# Varying a minibinder against a Vagococcus DUF1828 protein

The surface covered by this 77-residue minibinder consisted of strands and loops, with exposed hydrophobic side chains among polar and charged groups. It belonged to a DUF1828 domain-containing protein from Vagococcus.

Target sequence: MTYAELLLLSDHYDDEKEFLGDGYFRLRQKDGQHYELAYLKADACGTTSVNPQITVEVIDKKVRAVSLLDLFSTPVRNISESEATETLLEQELVALVLKFKAAKDL

Starting binder sequence: MKYQVLPHDDEWIVIAEYRDPRTGRTYSFALAFADDGSGFRVPSSEEERRRAARRFLRRHRREIERAVREAIRRAAQ

All structures, and all verdicts on whether binding rose, fell or held steady, came from computation rather than measurement. Each variant was made from the best design so far, called the incumbent, and compared with it. Replaced residues always belonged to the binder.

Variant 1 had threonine in place of Ser44 and asparagine in place of Ser45. Both loop serines had grazed target Ala44, and Ser45 also target Phe72. The calculation favored the pair, and this became the incumbent. Binder Asn45 hydrogen-bonded to the backbone of target Ala42 and Ala44 and lay against Asp43 and Phe72, while binder Thr44 made only light contact. The longer reach of the amide may have outweighed contacts lost elsewhere, including packing on target Leu71.

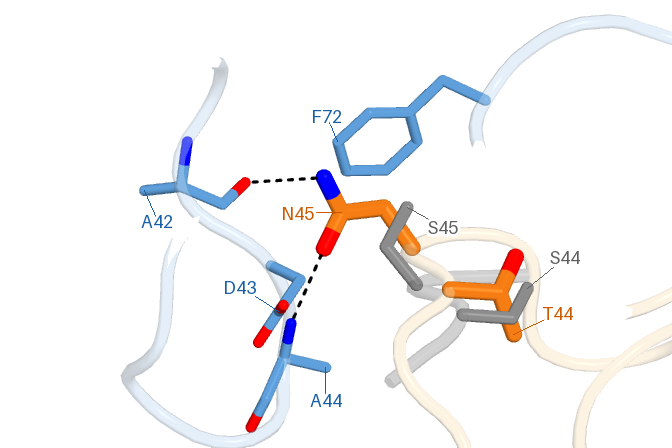
Threonine and asparagine in place of Ser44 and Ser45 near target Ala42, Asp43, Ala44 and Phe72, with old side chains gray, new ones orange and target residues blue. Throughout, dashed lines are the polar contacts of just the one model drawn; a bond that most other predictions lack is treated as absent in the text.

Variant 2 put glutamate in place of Arg50 and methionine in place of Leu57, both in the first helix. Arg50 had brushed target Ala44, and Leu57 had no lasting contact. The change was predicted to stabilize the complex and was carried forward. Neither new residue engaged the target, but binder Arg41 gained a salt bridge to target Asp43 and a hydrogen bond to the Thr48 backbone, and binder Ile13 regained target Leu71. The benefit was perhaps indirect.

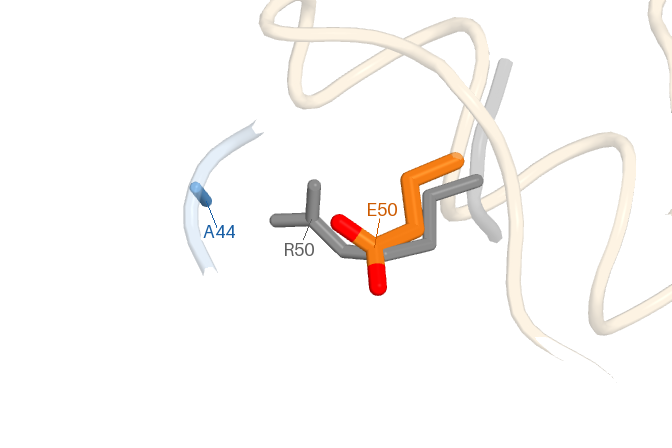
Glutamate in place of Arg50, with target Ala44.

Variant 3 carried tyrosine in place of Leu6 and asparagine in place of Arg41. Leu6, in the first strand, had rested on target Leu69, while Arg41 had reached from a loop to target Asp43, Thr47, Thr48 and Ser49. The result was computed to be strongly unfavorable. Binder Tyr6 kept the packing, but Asn41 only skimmed the target, probably being too short to replace arginine's hydrogen bonds and lacking its charge.

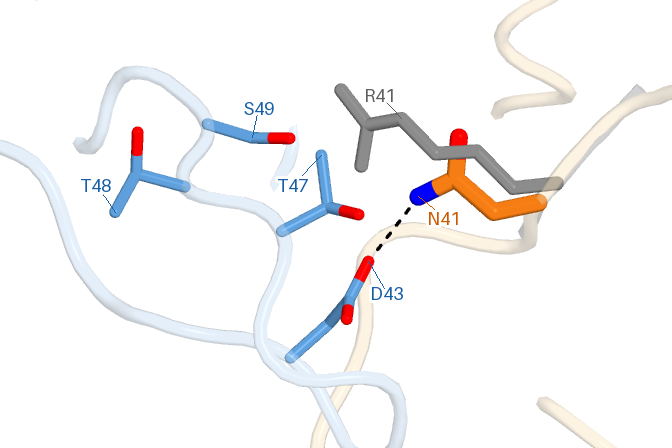
Asparagine in place of Arg41, with target Asp43, Thr47, Thr48 and Ser49.

Variant 4 introduced threonine in place of Leu6, the partner of target Leu69, and leucine in place of Thr44, which had lightly touched target Asp43, Ala44 and Phe72. Together they were predicted to diminish binding greatly. Binder Thr6 lost target Leu69, binder Leu44 remained peripheral, and binder Arg41 lost its hydrogen bonds. A small polar residue plausibly left the target's leucine poorly covered.

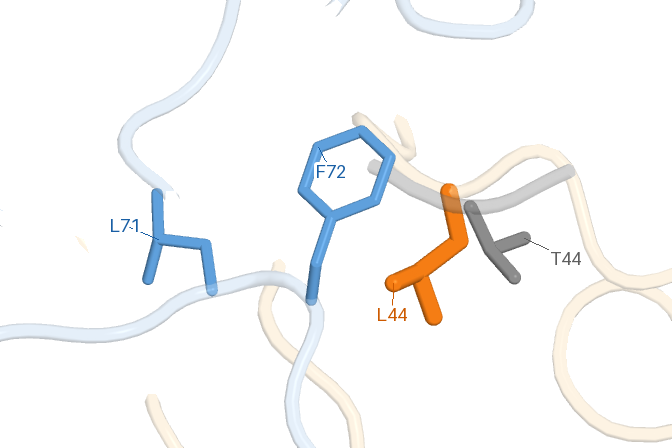
Leucine in place of Thr44, with target Leu71 and Phe72.

Variant 5 had methionine in place of Leu6 and isoleucine in place of Phe29. The leucine had sat against target Leu69, and the phenylalanine, in the third strand, had grazed target Val76. The calculation disfavored it. Binder Met6 reached both target Leu69 and Asn78, and binder Ile29 kept the glancing contact, so the contacts did not explain the decline.

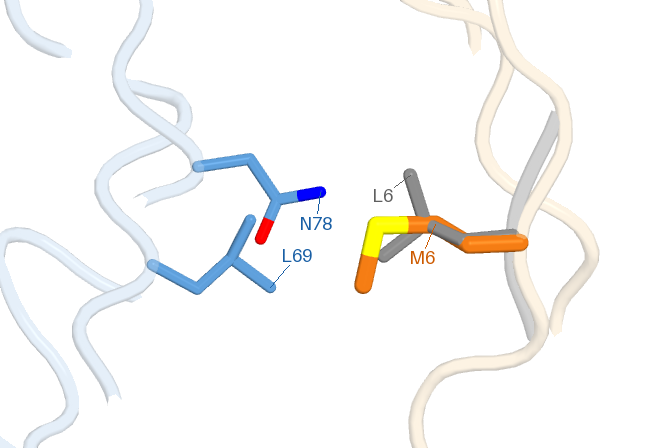
Methionine in place of Leu6, with target Leu69 and Asn78.

Variant 6 combined arginine in place of Leu6, phenylalanine in place of His8 and methionine in place of Arg41. The first two old residues had covered target Leu69, and the third had bonded to target Asp43, Thr48 and Ser49. The trio was predicted to destabilize the complex severely. Binder Arg6 traded its packing for a hydrogen bond to target Asn78, binder Phe8 covered target Val50 and Leu69, and binder Met41 met target Cys45. The new nonpolar contacts apparently could not make up for what was lost.

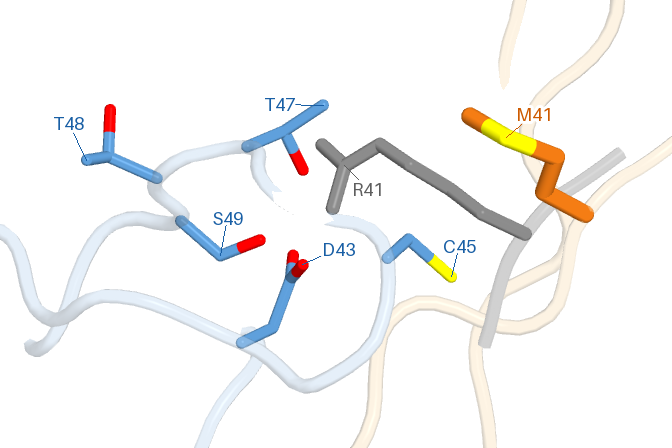
Methionine in place of Arg41, with target Asp43, Cys45, Thr47, Thr48 and Ser49.

Variant 7 put tyrosine in place of Arg41 and alanine in place of Arg49. Arg41 had held its polar network around target Thr48, while Arg49, in the first helix, had hydrogen-bonded to target Thr74 and the backbone of Phe72 and Ser73. This variant was heavily disfavored by the calculation. No reliable binding pose emerged, suggesting that the arginines helped to position the binder.

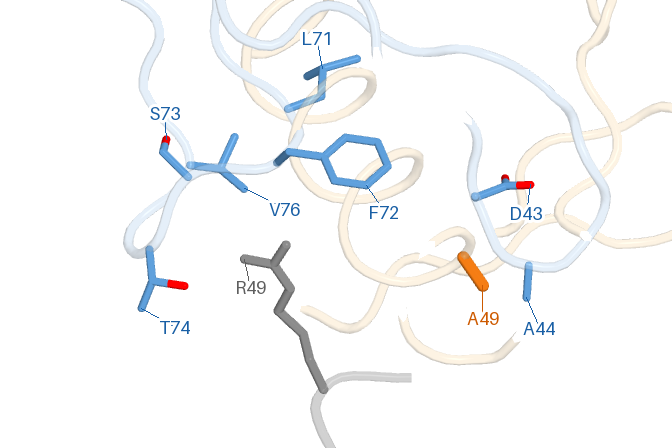
Alanine in place of Arg49, overlaid on the incumbent's pose, with target residues including Phe72, Ser73 and Thr74.

Variant 8 used methionine in place of Arg41, again with alanine in place of Arg49, changing the same partners of target Asp43 and Thr74. The combination was computed to be highly unfavorable. Once more the binder could not be placed with confidence. Methionine is long and flexible like arginine, but it cannot donate side-chain hydrogen bonds, which may have mattered here.

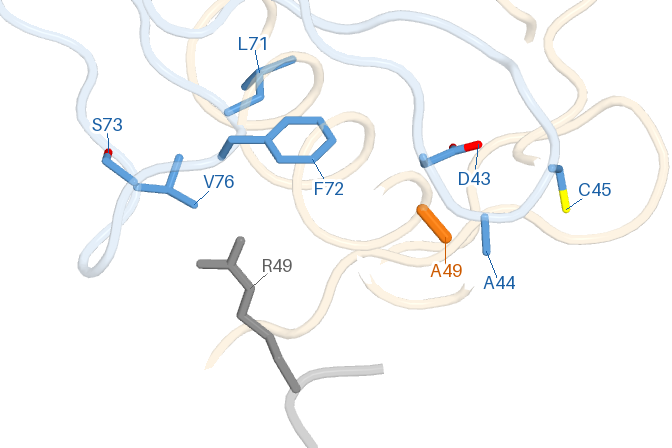
Alanine in place of Arg49, superimposed on the incumbent's pose, with target residues including Leu71, Phe72 and Ser73.

Variant 9 altered the second strand, with valine in place of Ile13 and lysine in place of Ile15. The former had leaned on target Leu71, the latter on target Val76 and Asn78. These replacements were predicted to diminish binding sharply. Packing on target Leu71 and Val76 survived, but target Asn78 lost its contacts with binder position 15 and Gln4. A charge beside this hydrophobic patch may have been costly to shield from water.

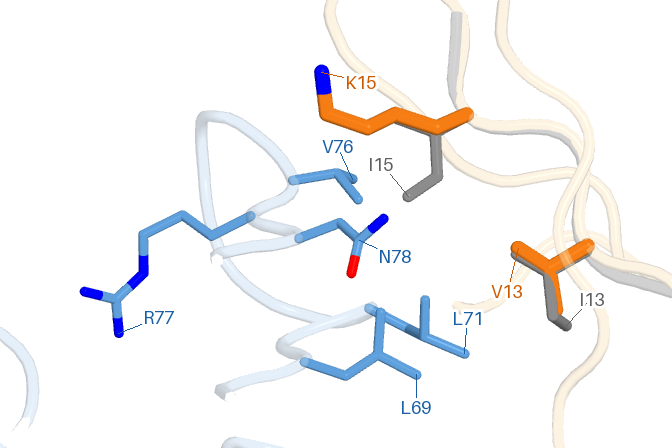
Valine and lysine in place of Ile13 and Ile15, with target Leu69, Leu71, Val76, Arg77 and Asn78.

Variant 10 had leucine in place of His8, glutamine in place of Asp9 and threonine in place of Arg41. His8 had touched target Leu69, the loop residue Asp9 had formed salt bridges with target Arg26 and Arg28, and Arg41 had paired with target Asp43. The calculation strongly disfavored the set. Binder Leu8 added target Val50, binder Gln9 still touched both target arginines, and binder Thr41 made no persistent contact. Losing charge pairs at both sites probably outweighed the extra packing.

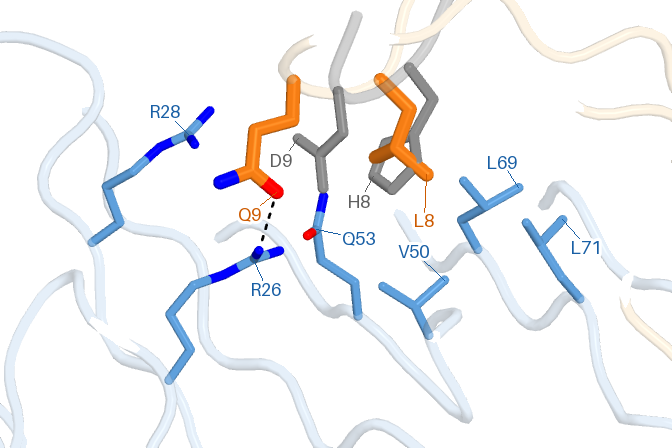
Leucine and glutamine in place of His8 and Asp9, with target residues including Arg26, Arg28, Val50 and Leu69.

Variant 11 brought glutamine in place of Pro43, a loop residue that had rested on target Phe72, and alanine in place of Arg49, which had bonded to target Phe72 through Thr74. The pair was predicted to destabilize the complex greatly. Binder Ala49 lost touch with the target, and binder Gln43 hydrogen-bonded to target Ser49, while binder Arg41 lost its bonds there and to target Asp43 and Thr48. Glutamine may have displaced one arginine just as the other was removed.

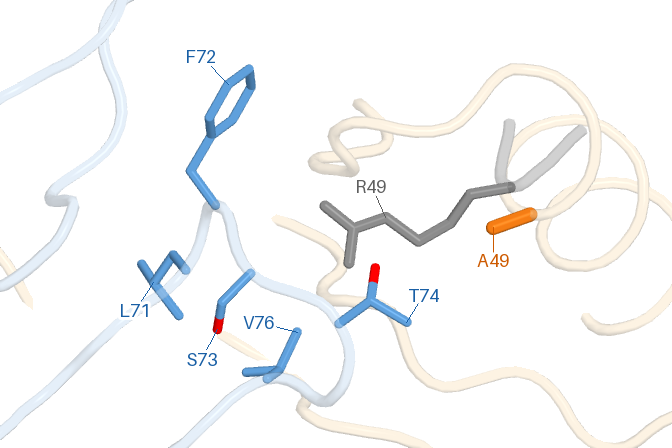
Alanine in place of Arg49, with target Leu71, Phe72, Ser73, Thr74 and Val76.

Variant 12 carried valine in place of Phe29, which had skimmed target Val76, and methionine in place of Arg49, the hydrogen-bond donor to the target loop around Ser73. It was computed to be very unfavorable. Binder Val29 kept the light contact, but Met49 merely brushed target Thr74. Length alone seemed insufficient for a loop whose backbone offers hydrogen-bond acceptors, although losing the phenylalanine could also have contributed.

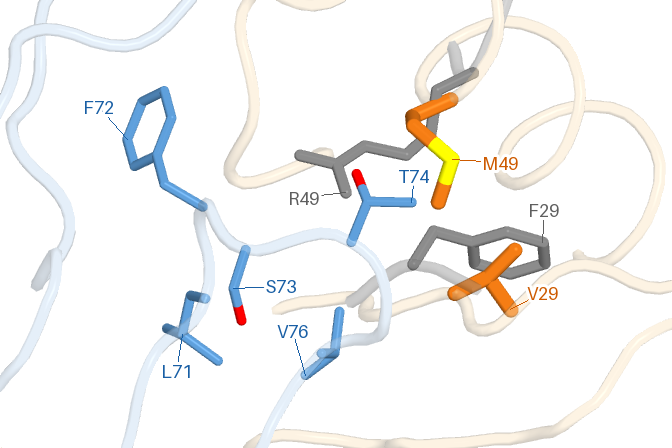
Valine and methionine in place of Phe29 and Arg49, with target Leu71, Phe72, Ser73, Thr74 and Val76.

Variant 13 changed a single loop, with lysine in place of Arg41, tyrosine in place of Val42 and aspartate in place of Glu46. Alongside the arginine's network, Val42 had grazed target Asp43 and Glu46 target Thr74. The calculation disfavored this by a wide margin. None of the new residues held a steady contact. Lysine preserved the charge, so the site may have depended on arginine's broad guanidinium group, though the neighboring replacements clouded that inference.

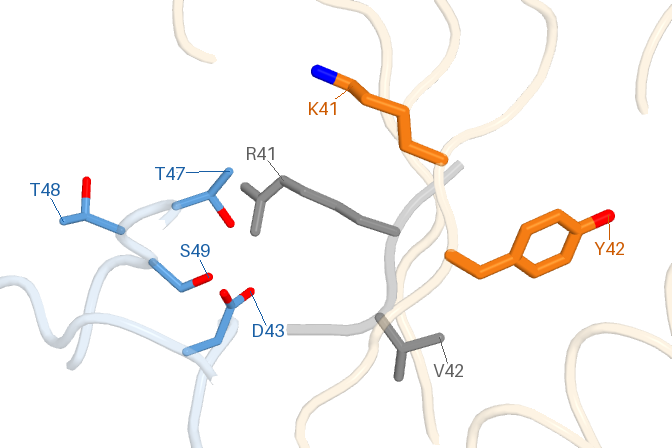
Lysine and tyrosine in place of Arg41 and Val42, with target Asp43, Thr47, Thr48 and Ser49.

Variant 14 had glutamate in place of Gln4, tyrosine in place of Phe40 and alanine in place of Glu48. Gln4, in the first strand, had hydrogen-bonded to target Asn78, whereas the loop's Phe40 and the helix's Glu48 had no stable contact. Predicted to boost binding, this variant became the incumbent. Binder Glu4 kept the bond, the other two stayed off the target, and binder Arg49 lost its bond to the target Phe72 backbone. The contacts offered no clear reason for the gain.

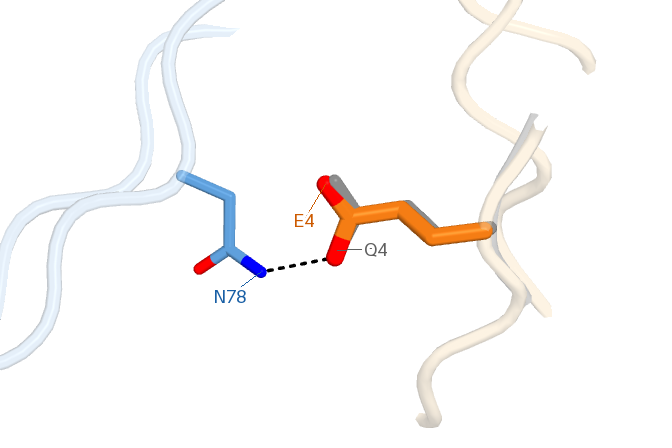
Glutamate in place of Gln4, with target Asn78.

Variant 15 combined phenylalanine in place of Leu6, asparagine in place of His8 and valine in place of Ile13. The first two old residues had covered target Leu69, and the third target Leu71. The outcome was computed to be unfavorable. Binder Phe6 added packing on target Asn78 and binder Asn8 a hydrogen bond to target Gln53, but binder Val13 scarcely reached target Leu71 and binder Pro43 left target Phe72. Looser hydrophobic packing may have outweighed the additions.

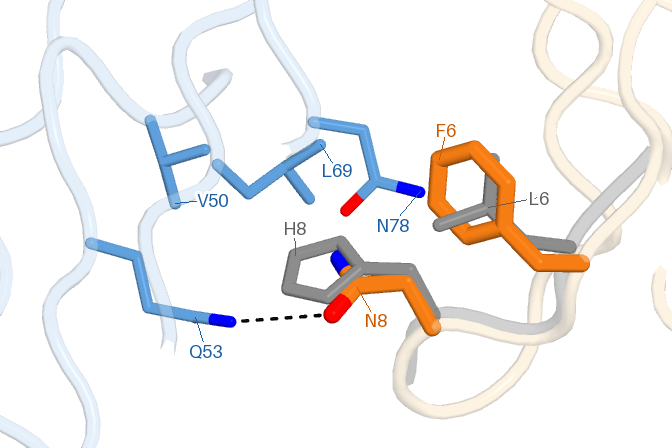
Phenylalanine and asparagine in place of Leu6 and His8, with target Val50, Gln53, Leu69 and Asn78.

Variant 16 put phenylalanine in place of Ala30 and leucine in place of Arg41. Ala30, in the third strand, had lightly touched target Leu71 and Val76, and in this incumbent Arg41 had engaged target Thr47, Thr48 and Ser49. The replacements were predicted to diminish binding steeply. Binder Phe30 settled on target Leu71, but binder Leu41 only grazed target Cys45, and binder Leu6 lost target Leu69. Added hydrophobic bulk again seemed a poor exchange for the arginine's hydrogen bonds.

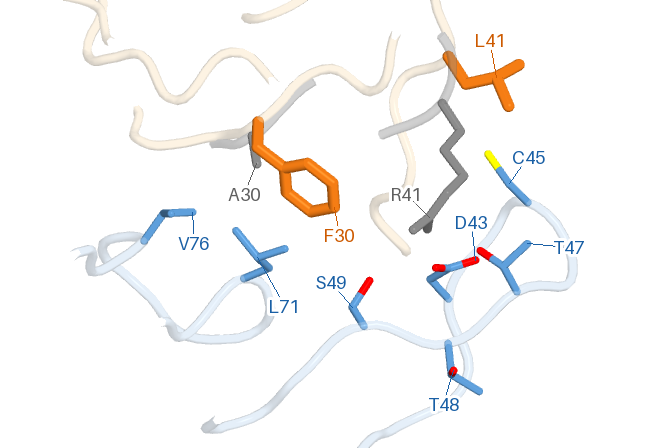
Phenylalanine and leucine in place of Ala30 and Arg41, with target residues including Cys45, Thr47, Thr48, Ser49 and Leu71.

The best design overall was variant 14, which the calculation strongly favored over the start. It had accumulated Glu4, Tyr40, Thr44, Asn45, Ala48, Glu50 and Met57 from variants 1, 2 and 14.

Final binder sequence: MKYEVLPHDDEWIVIAEYRDPRTGRTYSFALAFADDGSGYRVPTNEEARERAARRFMRRHRREIERAVREAIRRAAQ

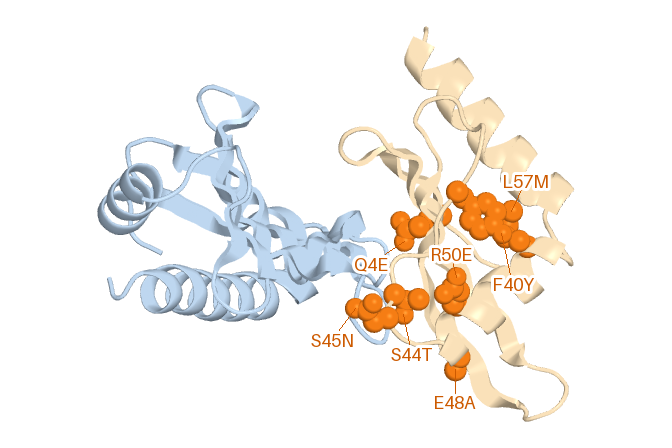
The final complex, with the target pale blue, the binder pale orange and side chains that differ from the start as orange spheres.

Because replacements always came in groups, preferences at single positions remained inferences. The predictions most consistently favored keeping binder Arg41, against target Thr47 through Ser49, and binder Arg49, against target Ser73 and Thr74. Every variant lacking either was strongly disfavored. The favored design also had an amide at binder position 45 for the backbone of target Ala42 and Ala44, an acid at 9 for target Arg26 and Arg28, and a hydrogen-bonding residue at 4 for target Asn78.

For the hydrophobic surface, the predictions favored aliphatic side chains, with binder Leu6, Ile13 and Ile15 over target Leu69, Leu71 and Val76. Binder His8, Pro43 and the unvaried Ser28 added packing on target Leu69, Phe72 and Pro75, respectively. The computed results argued against shrinking or charging the aliphatic residues, and against giving up the arginines' hydrogen bonds for extra nonpolar contact.